The binder covers a surface made mostly of beta strands, with neighboring loops and a little helix, on a chemotaxis phosphatase CheX-like domain-containing protein from Alphaproteobacteria. All structures and effects on binding described here are computed, not measured.

Target sequence, possibly a single domain of the protein: MKLEFAKMIKDSVQELFEAYMPVEVTPGPMVSKKEADPYRPPDTEVTAVINFSGGIQGGVHLACPTHTAVELAASFADEDFKVISGEAGDAFGEMNNIIAGGLQTRLSDHYGSINLTPPTMITGTDYEMHYKTNFHSIKQYFKCDSGPFFVEFFFYIEGYAP

Starting minibinder, 79 residues: MIIERVLPAGEDETLLPLDPALEVGRRYRVEIRFLNPDYLGSPSPPIYMDLTVTPEGIRVPVALPPGDRIRVSVLERVD

At the start, the binder loop from P61 to P65 follows the target strand from G28 to S32, while binder F34, D38, Y39 and L40 reach the target strand from Y141 to K143. Each candidate is made from the running best and compared with it.

What happens with P to L at position 65 of the binder?

The candidate is predicted to bind worse. The loop proline rests against target G28 and P29, whereas leucine keeps only G28. Binder Y39 gains a contact with target Y141, which apparently does not make up for the lost fit of the compact ring.

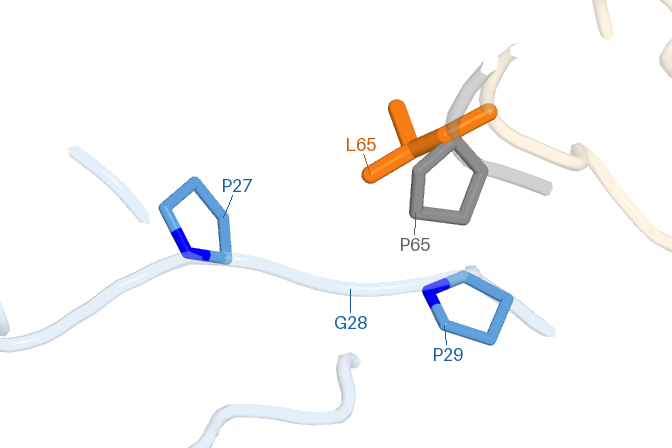
P to L at position 65 near target P27, G28 and P29, with the old side chain gray, the new one orange and target residues blue. Each close-up shows one of several predicted models, with close polar atoms joined by dashes; the text follows the consensus of the predictions, so the two can differ.

How does the binder fare with I to Y at position 47, P to K at position 61 and V to E at position 62?

Predicted affinity decreases sharply. Beforehand, strand residue I47 grazes target V31 and Y141, P61 shares a backbone hydrogen bond with target S32, and V62 lies against target V31. Afterwards, no reliable binding arrangement emerges. A charge beside nonpolar V31 may be costly, but the mutations cannot be judged separately.

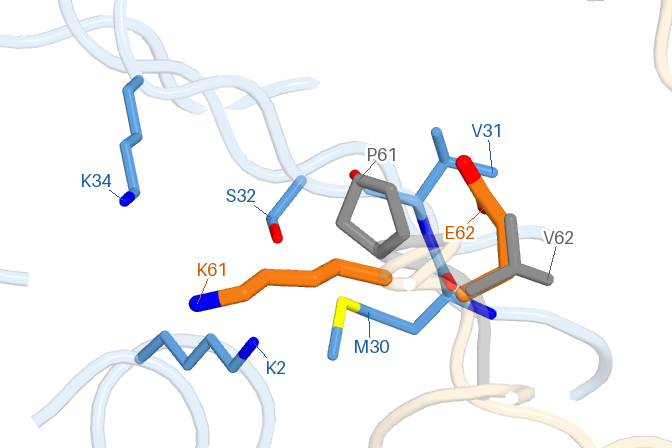
P to K at position 61 and V to E at position 62, overlaid on the earlier pose near target M30, V31 and S32.

What follows from F to L at position 34, Y to V at position 39 and A to M at position 63?

The combination is computed to be highly unfavorable, and the binder can no longer be placed with confidence. Its strand residue F34 originally meets target P29, V31 and Y141, while loop residue Y39 covers target G28, P29, F142 and K143. Smaller aliphatic groups probably cannot replace these broad rings, and methionine may crowd the spot where binder A63 pairs with target M30.

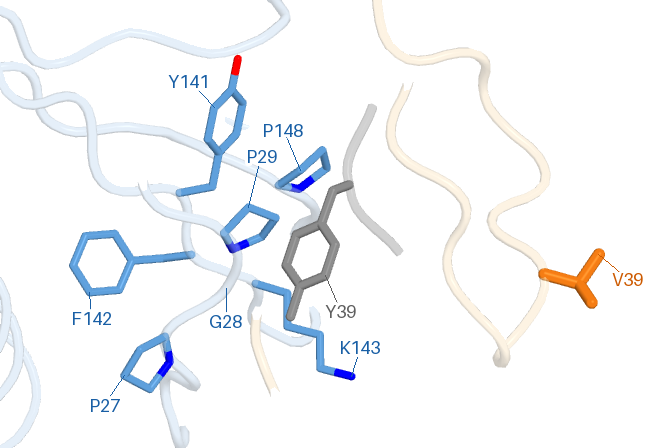
Y to V at position 39, overlaid on the earlier pose near target G28, P29, F142 and K143.

What is the effect of D to F at position 12, V to N at position 62 and P to L at position 65?

They are predicted to destabilize the complex greatly. The original loop residues contact target L3, V31 and the G28 and P29 pair, respectively, and their replacements have no dependable placement. Leucine 65 is already unfavorable alone, and polar asparagine may be a poor neighbor for target V31.

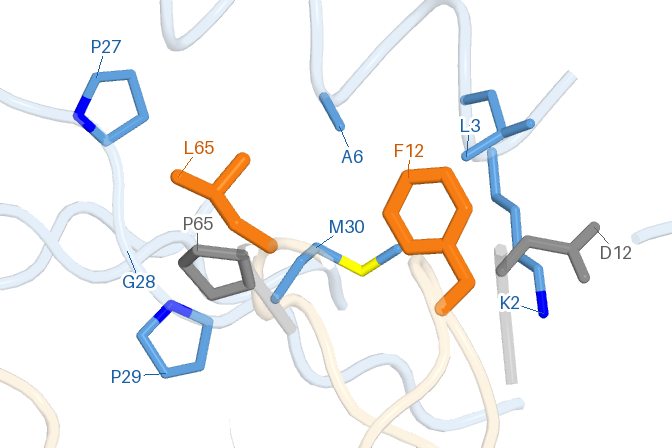
D to F at position 12 and P to L at position 65, overlaid on the earlier pose near target L3, G28 and P29.

How do E to P at position 11, F to Q at position 34 and I to N at position 70 turn out?

This candidate is predicted to bind far worse, and its position on the target is uncertain. Of the original residues, only F34 steadily touches the target, at a hydrophobic patch that glutamine probably suits poorly. The loop mutation at 11 and the strand mutation at 70 could also disturb the binder's own fold.

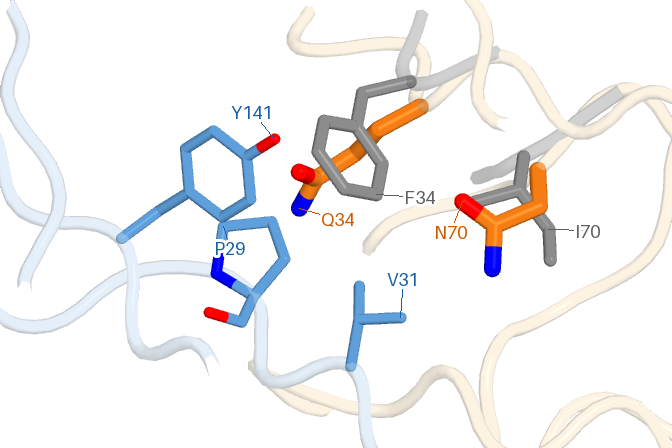
F to Q at position 34 and I to N at position 70, overlaid on the earlier pose near target P29, V31 and Y141.

What comes of E to D at position 4, Y to K at position 39 and P to I at position 46?

The modelled interface deteriorates, and the binder sits differently. Its K39 touches target T117 instead of the tyrosine's site around P29 and K143. Loop position 46, previously without a steady partner, makes a backbone hydrogen bond with target H130 and leans on K132, while position 4 stays out of contact. Losing the aromatic ring may release the original arrangement.

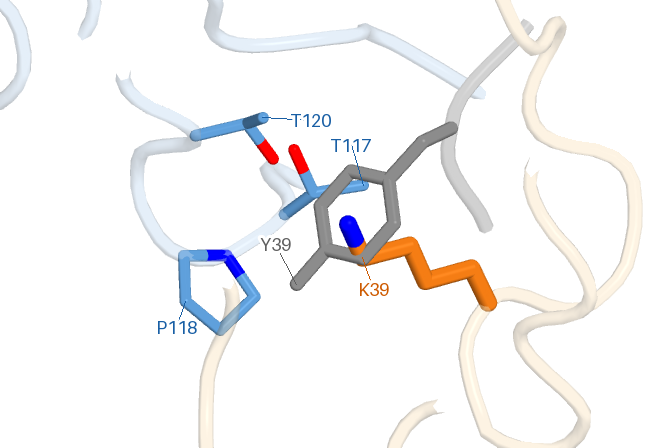
Y to K at position 39 near target T117, P118 and T120, with the old binder overlaid on the new pose.

What does P to E at position 37 do?

Predicted affinity is essentially unchanged, and the starting design remains the running best. Neither residue makes a lasting target contact from this loop position, which may explain why such different chemistry is tolerated.

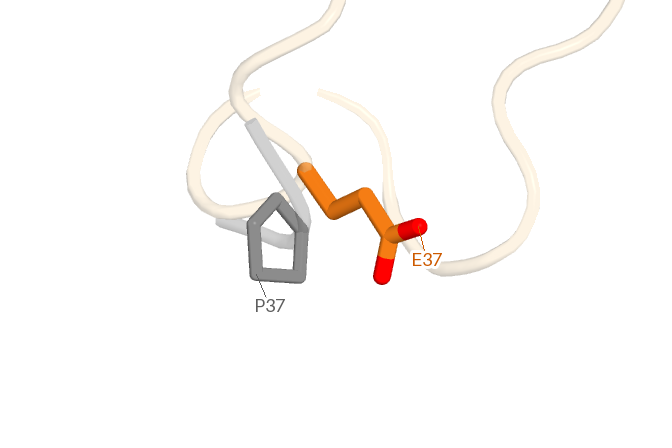
P to E at position 37, with no target residue close enough to draw.

How does the complex respond to V to M at position 62 and L to K at position 64?

Predicted affinity decreases steeply, leaving no trustworthy model of the new contacts. Binder V62 and L64 normally sit against target V31 and P29. A longer side chain and a charged one plausibly fit this nonpolar stretch badly, though either could be mainly responsible.

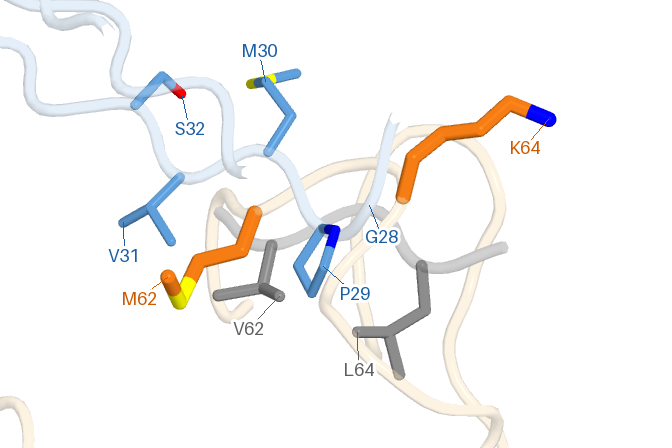
V to M at position 62 and L to K at position 64, overlaid on the earlier pose near target P29, M30 and V31.

What about F to P at position 34 with V to I at position 62?

The modelled interface deteriorates severely. Proline only brushes target P29, giving up the phenylalanine's contacts with V31 and Y141, and it may distort its own strand. The binder shifts: its I62 touches target P29 as well as V31, and its I47 settles on target Y141. However, binder D12 leaves target L3, and D38 loses both its packing and its salt bridge with target K143.

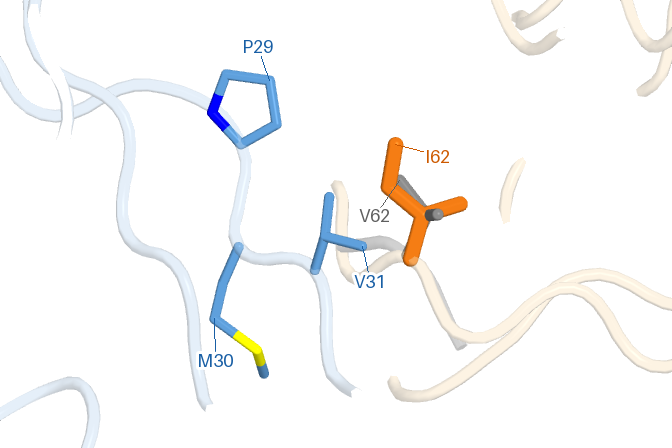
V to I at position 62 beside target P29, M30 and V31.

What results from I to L at position 3 and E to R at position 76?

The candidate is predicted to bind better and becomes the running best, so both mutations carry forward. These strand positions have no steady target partner before or after, and the contacts do not explain the gain.

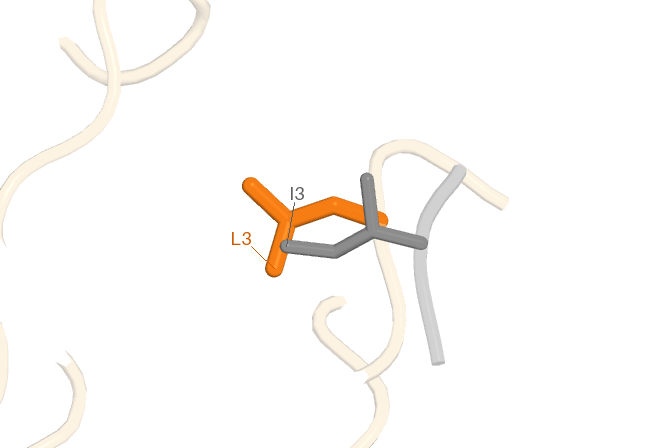
I to L at position 3, with no target residue close enough to draw.

How does the binder fare with F to I at position 34 and P to Y at position 61?

The pair is computed to be strongly unfavorable. Isoleucine retains target P29 and Y141 but misses V31. Tyrosine preserves the backbone hydrogen bond with target S32 but loses the proline's packing there. Hydrophobic character and backbone pairing seem insufficient without the matching side-chain shapes.

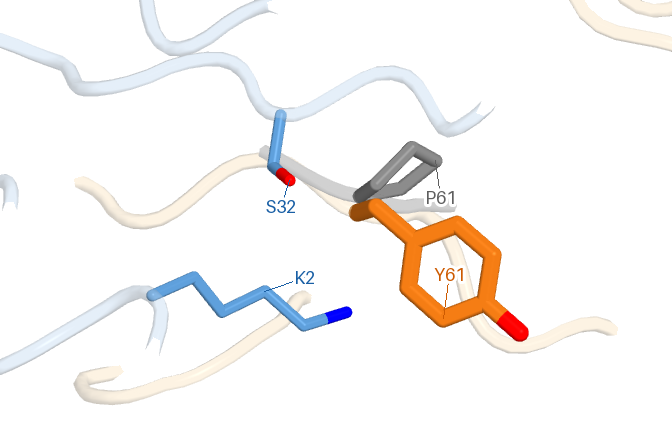
P to Y at position 61 beside target K2 and S32.

What happens with Y to F at position 48 and P to A at position 65?

This candidate is predicted to bind much worse. Strand position 48 keeps its backbone hydrogen bond to target K33, but alanine has no steady contact where proline meets target G28 and P29. That points toward position 65, although removing the tyrosine hydroxyl may also matter.

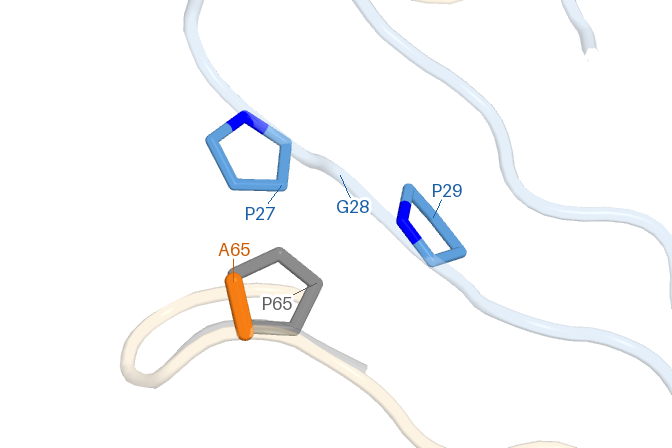
P to A at position 65 beside target P27, G28 and P29.

What is the effect of P to V at position 65?

The mutation is predicted to destabilize the complex. Like leucine, valine touches target G28 but not P29. Leucine, alanine and valine all lose that contact, suggesting that proline's ring and constrained backbone fit this spot particularly well.

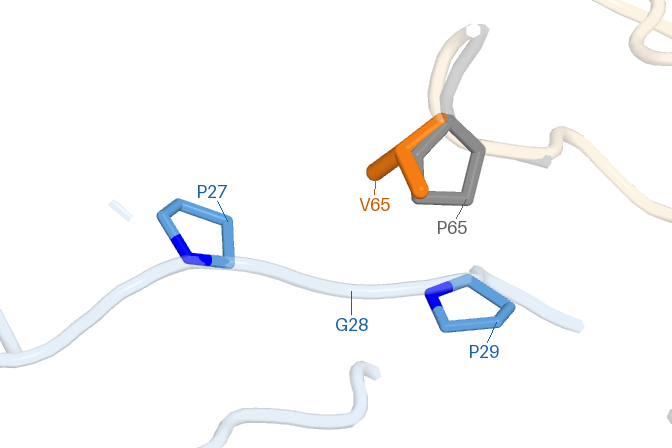
P to V at position 65 beside target P27, G28 and P29.

What does I to W at position 47 do?

Predicted affinity decreases. Isoleucine lightly skims target V31, K33 and Y141 from its strand, whereas tryptophan makes fuller contact with V31. Meanwhile, binder L40 loses target P65 and P148, so accommodating the large ring may cost packing elsewhere.

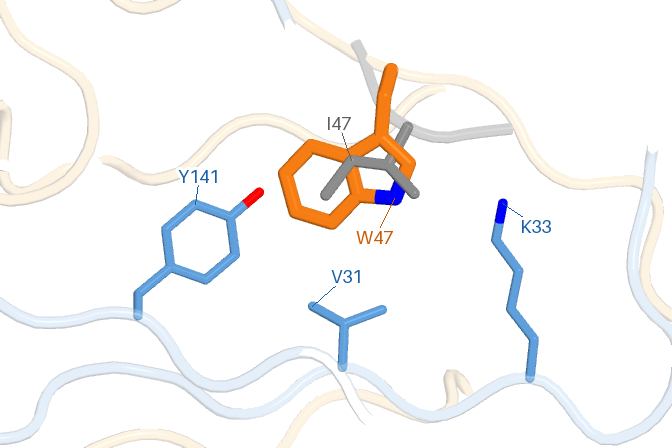
I to W at position 47 beside target V31, K33 and Y141.

How do E to G at position 11, Y to E at position 48 and D to Q at position 50 turn out?

Together they are predicted to stabilize the complex, and all three join the running best. Binder E48 keeps the backbone hydrogen bond to target K33, while loop position 11 and strand position 50 remain without steady contacts. The redistributed charge may help, but the contacts reveal no cause and single out no mutation.

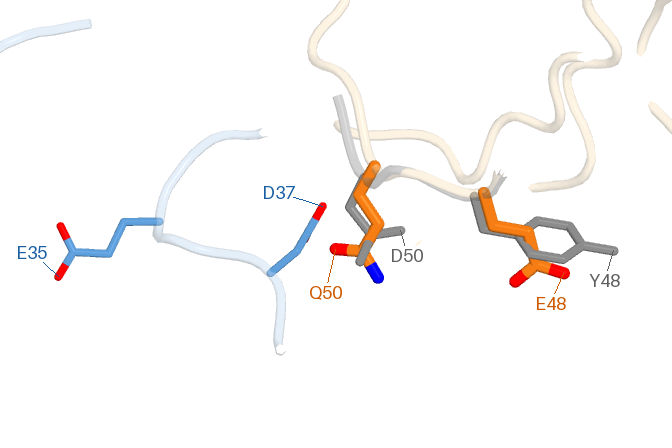
Y to E at position 48 and D to Q at position 50 near target E35 and D37.

What follows from E to A at position 13, D to M at position 38 and L to K at position 40?

The candidate is predicted to bind far worse, with no convincing placement on the target. In the running best, loop residues E13 and D38 form salt bridges with target K2 and K143, and L40 rests on target Y141. The mutations remove both acidic partners and put a positive charge at a hydrophobic contact, any of which could contribute.

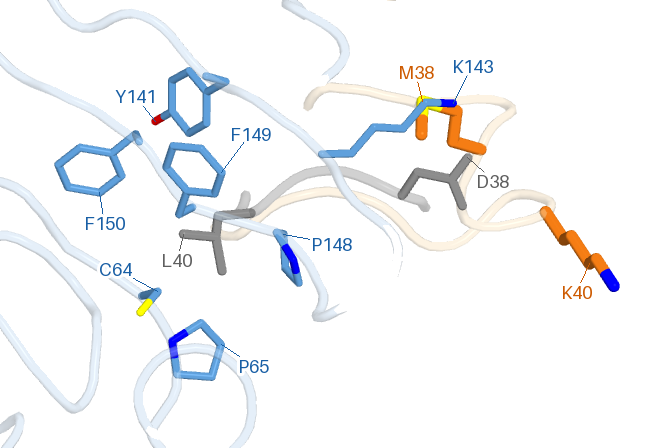
D to M at position 38 and L to K at position 40, overlaid on the earlier pose near target P65, Y141, K143 and P148.

What comes of F to Q at position 34 with D to E at position 68?

Predicted affinity decreases greatly, and the bound arrangement becomes uncertain. Binder F34 spans target P29, V31 and Y141, whereas loop residue D68 only grazes P29. Trading the aromatic ring for a polar amide therefore looks like the larger disturbance.

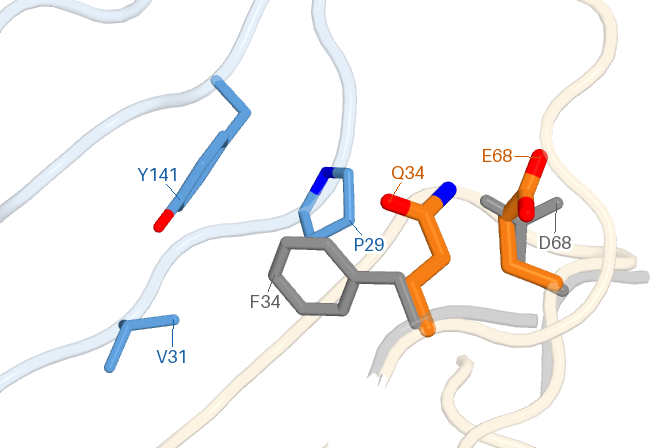
F to Q at position 34 and D to E at position 68, overlaid on the earlier pose near target P29, V31 and Y141.

What does D to E at position 68 do alone?

It is computed to be favorable and enters the running best. The faint contact with target P29 disappears and no steady one replaces it, so the contacts leave the gain unexplained. The comparison does identify glutamine 34 as the damaging mutation in the preceding candidate.

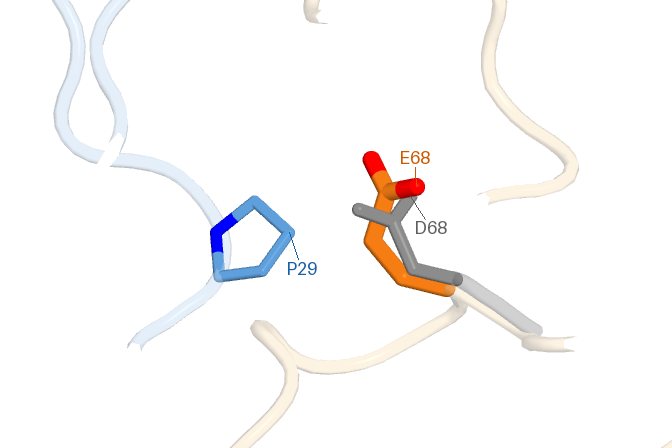
D to E at position 68 near target P29.

This candidate is the overall best and is predicted to bind far better than the start, with a confidently modelled interface. It carries I to L at position 3, E to G at position 11, Y to E at position 48, D to Q at position 50, D to E at position 68 and E to R at position 76.

Final sequence: MILERVLPAGGDETLLPLDPALEVGRRYRVEIRFLNPDYLGSPSPPIEMQLTVTPEGIRVPVALPPGERIRVSVLRRVD

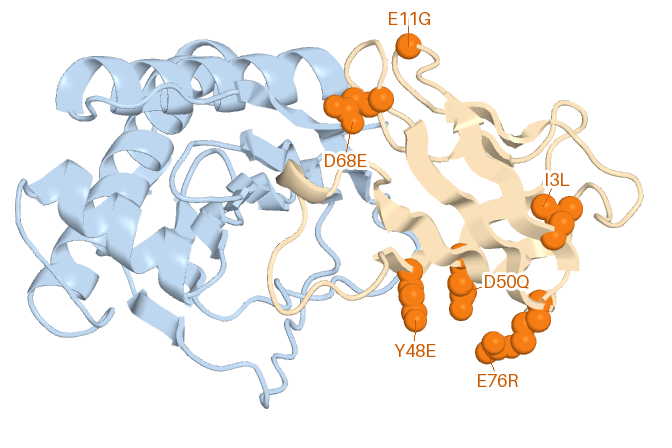
The whole final complex, with the target pale blue, the binder pale orange and side chains that differ from the start as orange spheres.

The predictions favor a binder that closely follows the target strand from G28 to S32. Binder P61 and A63 supply backbone hydrogen bonds to target S32 and M30, nonpolar V62 and L64 cover target V31 and P29, and proline at 65 fits against target G28 and P29. Aromatic F34 and Y39 link that strand to the target's Y141 to K143 stretch, with Y39 also hydrogen bonding to the backbone of target P27. At binder position 47, isoleucine is preferred to bulky tryptophan.

Around this center, the favored design pairs binder E13, D38 and R27 with the opposite charges of target K2, K143 and D37. The predicted gains come from mutations outside the main packing contacts, which makes such positions worth exploring. The predictions argue most directly against replacing binder F34 or P65. With less certainty, because those mutations come in groups, they also argue against removing the ring at 39, stripping the acidic partners of the target's lysines, or putting polar or charged side chains at binder positions 40, 61, 62 and 64.